The target was a transcriptional regulator from Bifidobacterium crudilactis, possibly a single domain of it, and the binder was a 124-residue nanobody.

Target sequence: MTSSEDYVTYVMDQARGPWALRQRKMFGDFMVYVNDRPILLLCDDQTFVKIVPQLDGLMKDAACAAPYAGAKKHYILDVDDAEHVRRVLSVLEPITPLPKARKRRT

Starting nanobody: QVQLVESGGSLVQPGGSLRLSCAASGRTSSIRVVGWFRQAPGKEREFVAAIRWSGGATNYADSAKGRFTLSRDNTKNTVYLQMNSLKPDDTAVYYCAAVGPEDYYDFYGNKGYWGQGTQVTVSS

This is the structural model for those sequences.
Amino acid sequence: MTSSEDYVTYVMDQARGPWALRQRKMFGDFMVYVNDRPILLLCDDQTFVKIVPQLDGLMKDAACAAPYAGAKKHYILDVDDAEHVRRVLSVLEPITPLPKARKRRT
Amino acid sequence: QVQLVESGGSLVQPGGSLRLSCAASGRTSSIRVVGWFRQAPGKEREFVAAIRWSGGATNYADSAKGRFTLSRDNTKNTVYLQMNSLKPDDTAVYYCAAVGPEDYYDFYGNKGYWGQGTQVTVSS
């Protein structure tokens, strides 16, 4: 099963803040990018973020699960709490590297 | 420890068809997504199409929709890209790429396993 486009739209609305958001279709999932950084993974109408020490306090009560077979556990983000979402993204955006895509060349 | 070998690139006239093959070998059970990128001279590498290794979910770039079809032969660990209605703008080196679960977030980037590329030239 895939995440619905209605769910993706909702998550992006809740994640609005002082950053550019875009989404990209994955392979049964969606990725939401924050300033071109791949941060929110949307699987089965749930939203996952990577477990990092910088989130230990903010996410101390969050459920954890693997978003797909073979993945490490992730925090499950409560997207209904938009203020919480913005705080989480404020932590993750500066510490998440940009994808390493080459602009040209072989 | 996955190796990808592309084949099938050729010179073809506009409106023609080609089928590219990507044969995977090695630890192929570790693949989550496999697909195709292309790069024309002087342009950035761009995504063409990919398929989830298990379950067959696909994604196609807008430039490929309606003309290109991915398929997988499970018995041969091979992914095919059937390219129809080829245009001069499709001229490029086509690369097969694959990622495992650990690199899934960055499939559209440079992570994972890459083949050497196969040249497709569409010219009259």
């Amino acid at each position: 099963m895939t995440s619905s486009e209605d769910y993706v739209t909702y998550v992006m609305d809740q994640a609005r803040g002082p950053w550019a958001l875009r989404q990209r279709k994955m392979f049964g999932d969606f990725m939401v990018y924050v300033n071109d950084r791949p941060i929110l993974l949307l699987c089965d109408d749930q939203t996952f973020v990577k477990i990092v020490p910088q989130l230990d306090g903010l996410m101390k009560d969050a459920a954890c699960a693997a978003p797909y077979a073979g993945a490490k556990k992730h925090y499950i983000l409560d997207v209904d709490d938009a203020e919480h979402v913005r705080r989480v993204l404020s932590v993750l955006e500066p510490i998440t590297p940009l994808p390493k895509a080459r602009k040209r060349r072989t | 420890q996955v190796q990808l070998v592309e084949s099938g690139g050729s010179l073809v006239q506009p409106g023609g068809s080609l089928r590219l093959s990507c044969a995977a070998s090695g630890r192929t059970s570790s693949i989550r997504v496999v697909g195709w990128f292309r790069q024309a001279p002087g342009k950035e590498r761009e995504f063409v199409a990919a398929i989830r290794w298990s379950g067959g979910a696909t994604n196609y770039a807008d430039s490929a929709k309606g003309r290109f079809t991915l398929s997988r032969d499970n018995t041969k660990n091979t992914v095919y890209l059937q390219m129809n209605s080829l245009k001069p703008d499709d001229t490029a080196v086509y690369y097969c790429a694959a990622v495992g679960p650990e690199d899934y977030y960055d499939f559209y980037g440079n992570k994972g396993y890459w083949g050497q590329g196969t040249q497709v030239t569409v010219s009259s």

The site included a target loop carrying Met26, Phe27 and Asp29, and a neighboring surface formed by Met31, Pro38, Leu41, Lys50, Tyr68 and His74. All three of the nanobody's CDR loops initially met target Phe27, and CDR3 also reached the neighboring surface. Residues are numbered sequentially along each chain, not by an antibody scheme. Every structure and binding effect described here was computed, and none was measured.

In trial 1, the interaction made by the Arg52Phe, Tyr105Asp variant was predicted to lose strength against the starting design. In CDR2, Arg52 had packed on target Phe27 and hydrogen-bonded to its backbone. In CDR3, Tyr105 had lain against target Met31, Pro38, Leu41, Lys50 and His74. The variant had no reliable pose, but a small, charged aspartate seemed ill suited to that largely nonpolar surface.

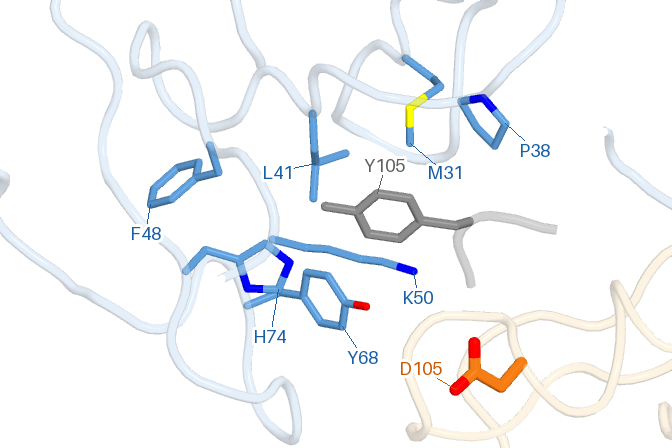
Tyr105Asp laid onto the earlier pose near target Met31, Leu41 and His74, with the old side chain gray, the new one orange and target residues blue. Dashes in these pictures mark polar contacts in a single prediction; the discussion ignores those that don't recur across predictions.

Trial 2 gave a binder with Asn59Arg and Tyr108Asn, a weaker predicted hit than the starting design. Asn59 in CDR2 and Tyr108 in CDR3 had both hydrogen-bonded to the backbone of target Lys25, and the tyrosine had covered target Arg24, Met26 and Phe27. No dependable pose emerged. Losing the ring, or adding positive charge near Arg24 and Lys25, may have been costly.

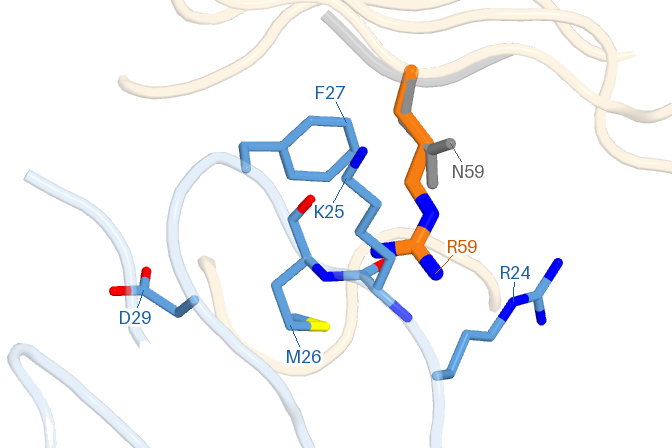
Asn59Arg laid onto the earlier pose, with target Arg24, Lys25 and Phe27.

Trial 3 considered Arg52Phe with Tyr105Thr, which tended to worsen modelled binding. The placement was again uncertain. Threonine avoided aspartate's charge but was probably too short to cover the surface under Tyr105. Because Arg52Phe was present both times, neither position could be blamed alone.

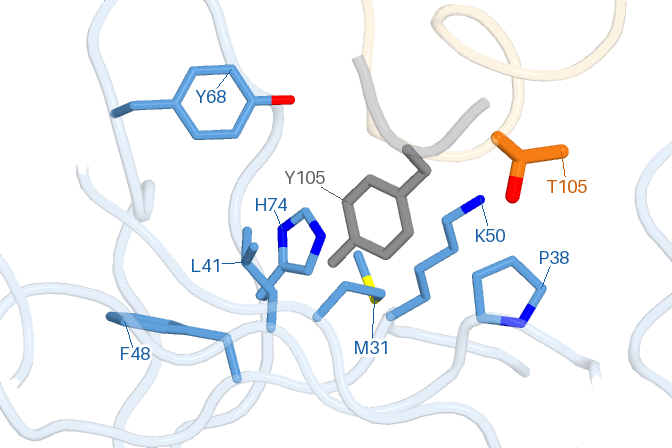
Tyr105Thr laid onto the earlier pose, with target Met31, Pro38 and Leu41.

In trial 4, the Pro101Ala, Tyr105Trp variant gained a great deal of predicted strength over the starting design. The new CDR3 alanine kept proline's backbone hydrogen bond to target Tyr68 and its contact with Gly70. Tryptophan gave up tyrosine's hydrogen bond to target His74 but retained its packing and added Ile39, Val49 and Tyr68. Nearby, binder Tyr104 gained contact with target Leu41. Fuller coverage by the larger ring was the likeliest explanation, although it was not tested alone. This variant became the working design.

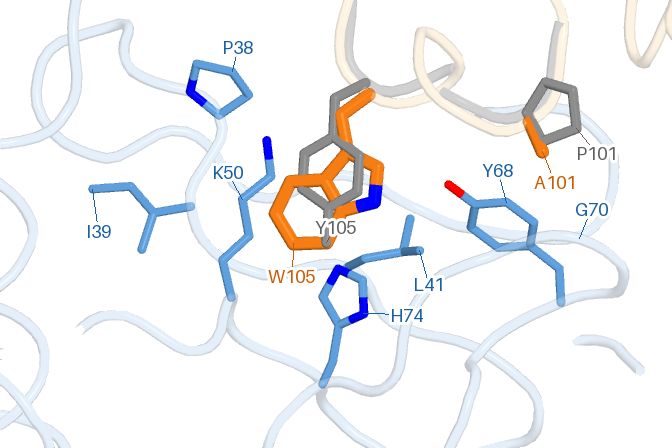
Tyr105Trp and Pro101Ala, with target Ile39, Leu41, Tyr68, Gly70 and His74.

Trial 5 produced a binder with Val33Ala, Ala57Ile and Trp105Tyr, a far weaker computed hit than the working design. Val33 in CDR1 and Ala57 in CDR2 had both rested against target Phe27. With no trustworthy pose, the explanation stayed tentative: shrinking one and enlarging the other may have spoiled that fit, while tyrosine presumably gave back tryptophan's extra reach.

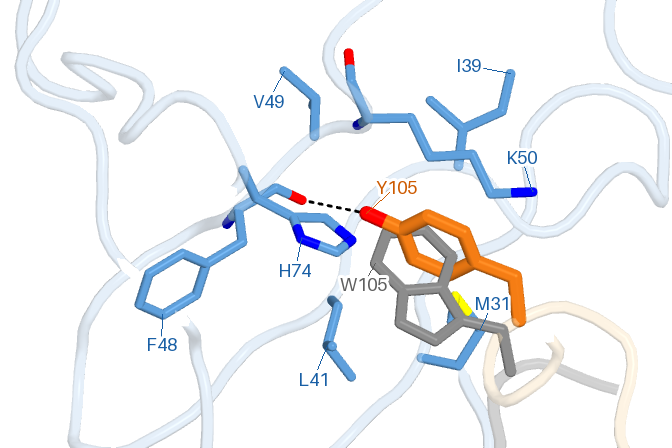
Trp105Tyr, with target Met31, Ile39, Val49 and His74.

Trial 6 considered Tyr108Gly and Gly109Leu, which sharply worsened predicted binding and left the pose unresolved. Glycine removed the ring that had covered target Arg24, Met26 and Phe27. Binder Gly109 had only grazed target Lys100, so leucine there may have crowded the interface or restricted the shape of CDR3.

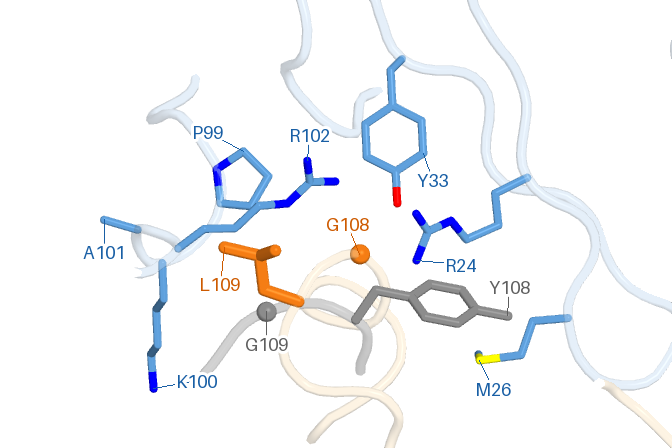
Tyr108Gly and Gly109Leu, with target Arg24, Met26 and Lys100.

In trial 7, the interaction made by the Trp105Tyr, Tyr108Phe variant lost much of the working design's predicted strength. It could not be placed with confidence. Phenylalanine lacked the hydroxyl available for bonding to the backbone of target Lys25, and tyrosine offered a smaller surface at binder position 105. Either could have mattered, though the tryptophan reversal was shared with trial 5.

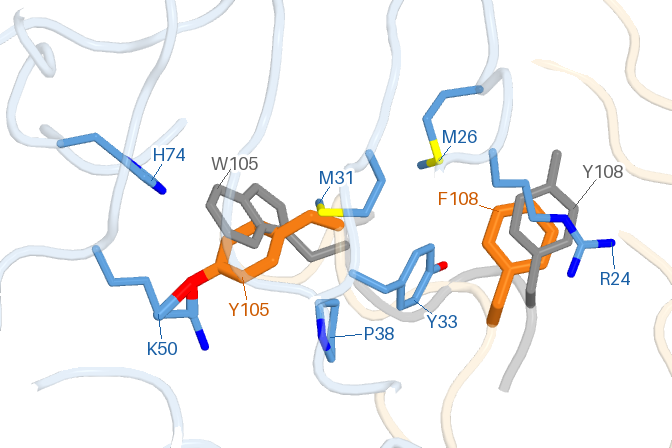
Trp105Tyr and Tyr108Phe, with target Arg24, Met26, Met31 and His74.

The trial 8 binder, with Arg32Trp and Arg52Tyr, was a much weaker predicted hit than the working design. Arg32 in CDR1 had formed a salt bridge with target Asp29 and leaned on Tyr68, while binder Arg52 had bonded to the backbone of target Phe27. No reliable pose showed whether the lost polar contacts or the two bulky rings were responsible.

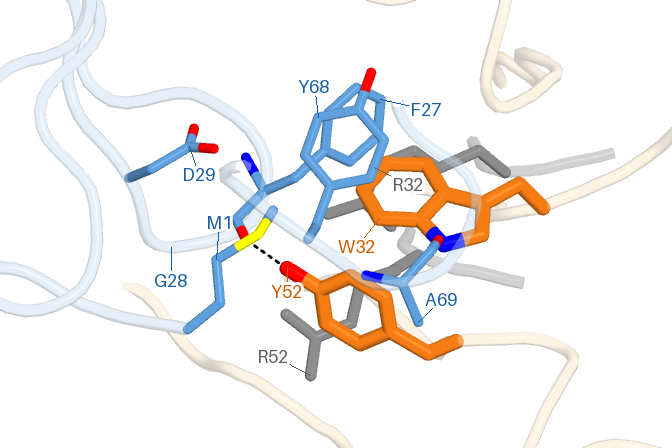
Arg32Trp and Arg52Tyr, with target Phe27, Asp29 and Tyr68.

Trial 9 considered Arg52Ser, Ala101Pro and Asn110Tyr, which together improved modelled binding. Serine hardly reached target Phe27, so arginine's hydrogen bond appeared dispensable. The restored proline made the same contacts as alanine. In CDR3, Tyr110 rested on target Ala101, whereas asparagine had touched Lys100 and Arg102, and binder Trp114 also lost contact with target Arg102. These contacts did not readily explain the gain. All three mutations passed into the working design.

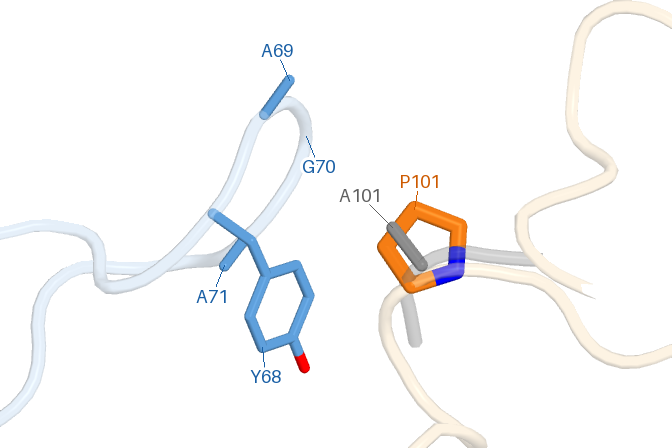
Ala101Pro, with target Tyr68, Ala69 and Gly70.

In trial 10, the Val33Ile, Trp105Tyr variant was computed to lose considerable strength against the working design. Isoleucine still met target Phe27. Tyrosine regained the hydrogen bond to target His74 but lost tryptophan's packing on Ile39, Val49, Tyr68 and His74, along with a hydrogen bond to Tyr68. Binder Arg32 also lost its salt bridge. Every return to Tyr105 had now fared badly, pointing to the larger ring's importance, though each came with other mutations.

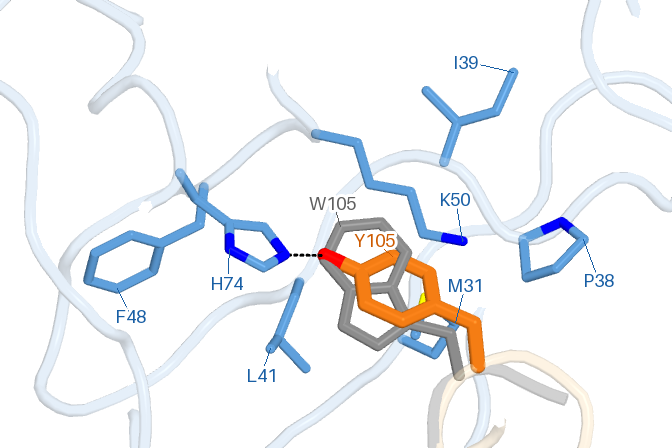
Trp105Tyr, with target Met31, Ile39, Leu41 and His74.

Trial 11 gave a binder with Arg32Leu and Val34Ile, a stronger predicted hit than the working design. Leucine gave up the salt bridge to target Asp29 but stayed against Tyr68, suggesting that modest nonpolar packing sufficed there. Neither valine nor isoleucine at CDR1 position 34 touched the target steadily, so any effect was probably indirect. Framework Glu44 newly met target Arg102, and framework Arg45 met target Arg104 despite their like charges. Both mutations were kept.

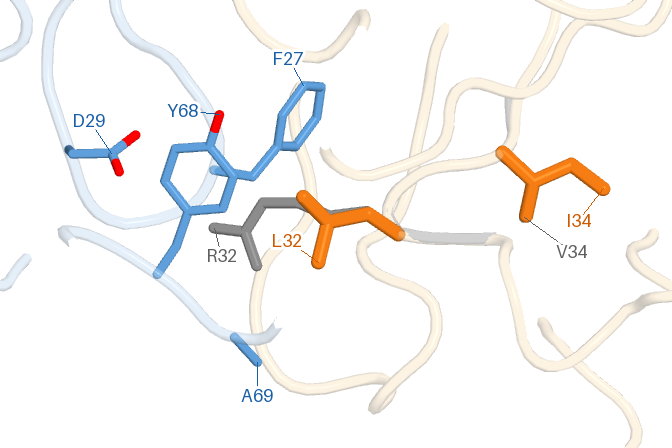
Arg32Leu and Val34Ile, with target Phe27, Asp29 and Tyr68.

Trial 12 considered Pro101Asn and Tyr104Lys, which greatly worsened predicted binding and yielded no dependable pose. Binder Pro101 had met target Tyr68 and Gly70. Binder Tyr104 had nestled among target Met26, Phe27, Asp29, Leu41 and Tyr68, hydrogen-bonding to Asp29 and the Phe27 backbone. Lysine might have paired with Asp29, but a flexible charged chain was unlikely to replace that ring.

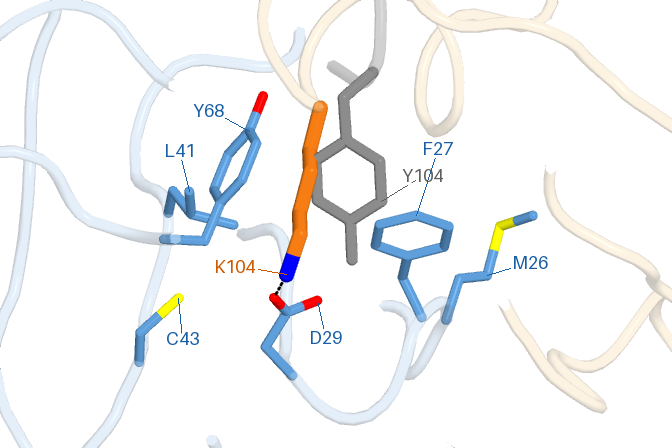
Tyr104Lys, with target Met26, Phe27, Asp29 and Tyr68.

In trial 13, the interaction made by the Ala57Leu, Gly112Asp variant fell far below the working design in predicted strength. Ala57 had sat against target Phe27, while Gly112 in CDR3 had only brushed target Arg105. The pose was uncertain. As with isoleucine in trial 5, a larger residue at binder position 57 may have crowded Phe27, although replacing the glycine could also have strained CDR3.

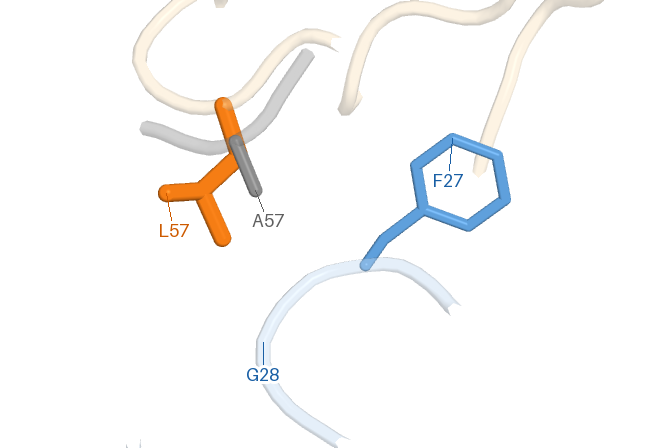
Ala57Leu laid onto the earlier pose, with target Phe27 and Gly28.

The trial 14 binder, with Tyr108Phe and Tyr110Glu, was a stronger computed hit than the working design. Phe108 lost the hydrogen bond to target Lys25 but kept the packing on Arg24, Met26 and Phe27. Glu110 stayed against target Ala101 and added a salt bridge to Arg104, while framework Glu44 and Arg45 lost their packing contacts. An acid plausibly suited this basic tail of the target. Both mutations were carried forward, and their success suggested that Trp105Tyr had been the main liability in trial 7.

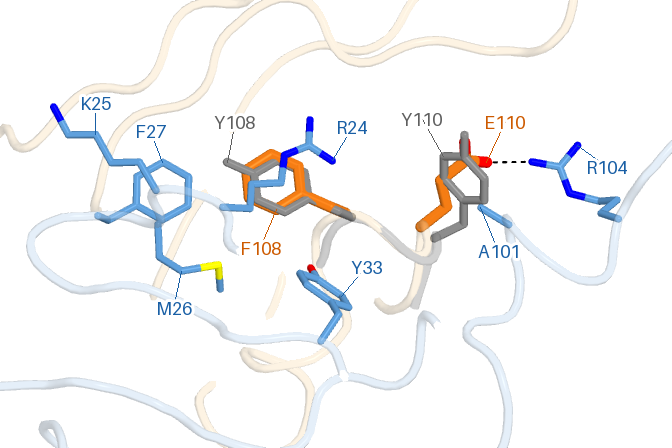
Tyr108Phe and Tyr110Glu, with target Arg24, Met26, Phe27, Ala101 and Arg104.

Trial 15 considered Phe107Trp and Phe108Trp, which markedly worsened modelled binding. In CDR3, Trp107 kept contact with target Phe27 and added Met26. Trp108 stayed on target Arg24 and bonded to the Lys25 backbone, but lost Met26 and Phe27. Two adjacent tryptophans were perhaps too bulky to settle around this loop.

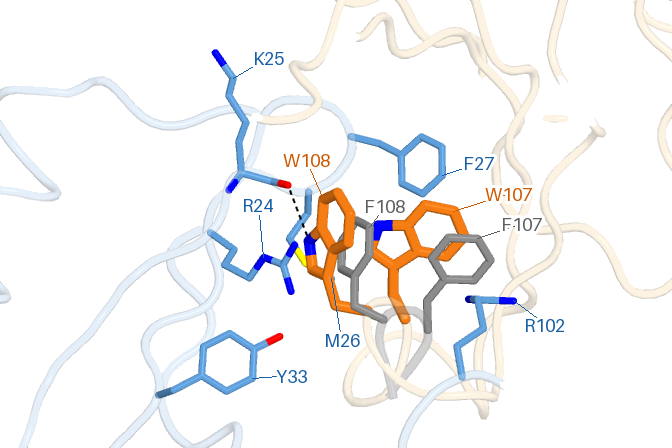
Phe107Trp and Phe108Trp, with target Arg24, Lys25, Met26 and Phe27.

In trial 16, the Ile51His, Glu110Trp variant lost a great deal of predicted strength against the working design. CDR2 position 51 only skimmed target Phe27 with either residue. Trp110 lay against target Arg102, giving up Ala101 and the salt bridge to Arg104. The lost charge pair probably contributed, but tyrosine had been tolerated here, so tryptophan's bulk or an effect of histidine on the nanobody's own packing may also have mattered.

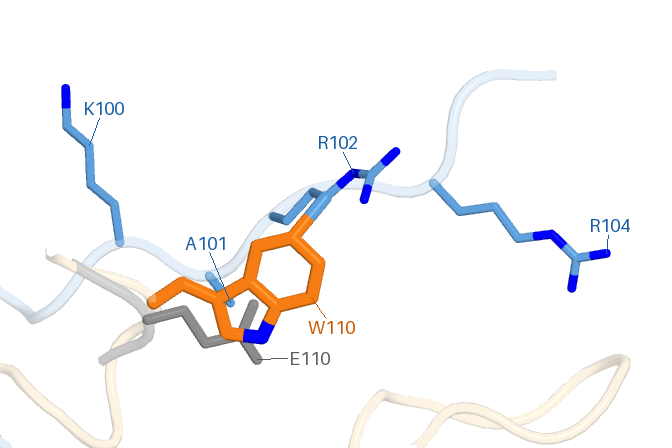
Glu110Trp, with target Ala101, Arg102 and Arg104.

Trial 17 produced a binder with Asn59Val and Tyr104Phe, a far weaker predicted hit than the working design. Valine still touched target Phe27 but lost asparagine's hydrogen bonds to the Lys25 and Met26 backbone. Phe104 kept most of the ring packing but lost the bonds to target Asp29 and the Phe27 backbone. Binder Phe108 and Glu110 also slipped off target Phe27 and Ala101, respectively. New contacts with target Leu40 and Leu41 apparently could not make up for the missing polar anchors.

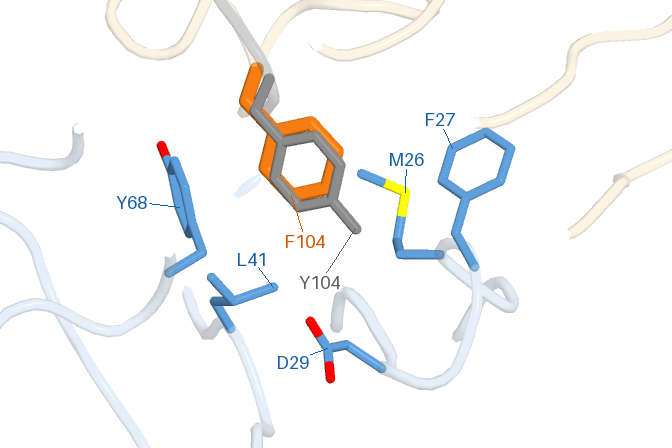
Tyr104Phe, with target Met26, Phe27, Asp29 and Leu41.

Trial 18 considered Asn59Asp and Phe108Leu, which severely worsened computed binding. The pose shifted, and Asp59 made only glancing contact with the target loop. Unlike asparagine, aspartate has no side-chain donor for backbone carbonyls, which may explain the lost hydrogen bonds. Leu108 reached only target Arg24, while binder Ala57 left target Phe27 and binder Trp105 lost its packing on target Tyr68.

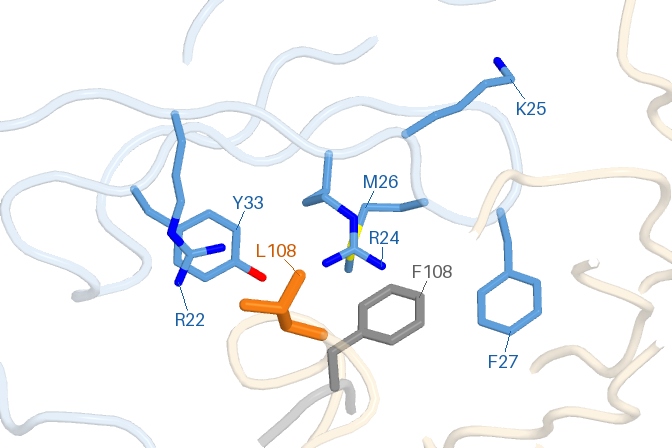
Phe108Leu, with target Arg24, Met26 and Phe27.

The best design overall came from trial 14. It carried Arg32Leu, Val34Ile, Arg52Ser, Tyr105Trp, Tyr108Phe and Asn110Glu, had a confidently modelled interface, and was predicted to bind far better than the starting design.

Final nanobody: QVQLVESGGSLVQPGGSLRLSCAASGRTSSILVIGWFRQAPGKEREFVAAISWSGGATNYADSAKGRFTLSRDNTKNTVYLQMNSLKPDDTAVYYCAAVGPEDYWDFFGEKGYWGQGTQVTVSS

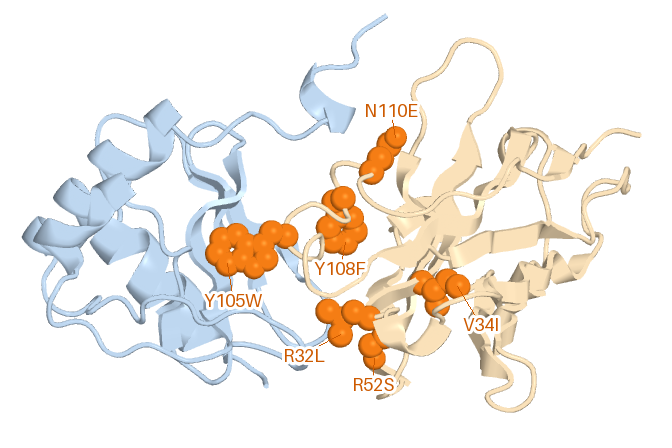
The whole final complex, with the target pale blue, the binder pale orange and side chains that differ from the start as orange spheres.

Since mutations always came in groups, the preferences at single positions remained inferences. The predictions favored an aromatic CDR3, with tryptophan at binder position 105 spanning the surface around target Met31, Ile39, Leu41, Val49 and Tyr68. They favored a close fit around target Phe27, built from the binder's small Val33, Ala50 and Ala57 and the rings of Phe107 and Phe108. Binder Tyr104 and Asn59 supplied hydrogen bonds to that loop, and binder Pro101 and Leu32 met target Tyr68. An acid at binder position 110 suited target Arg104, while the arginines at binder positions 32 and 52 could be spared.

On the binder, the predictions argued against shrinking position 105, removing the ring at 108, or giving up the hydrogen-bond donors of Asn59 and Tyr104. They also disfavored extra bulk at 57, aromatics at 52, paired tryptophans at 107 and 108, and replacing the CDR3 glycines at 109 and 112.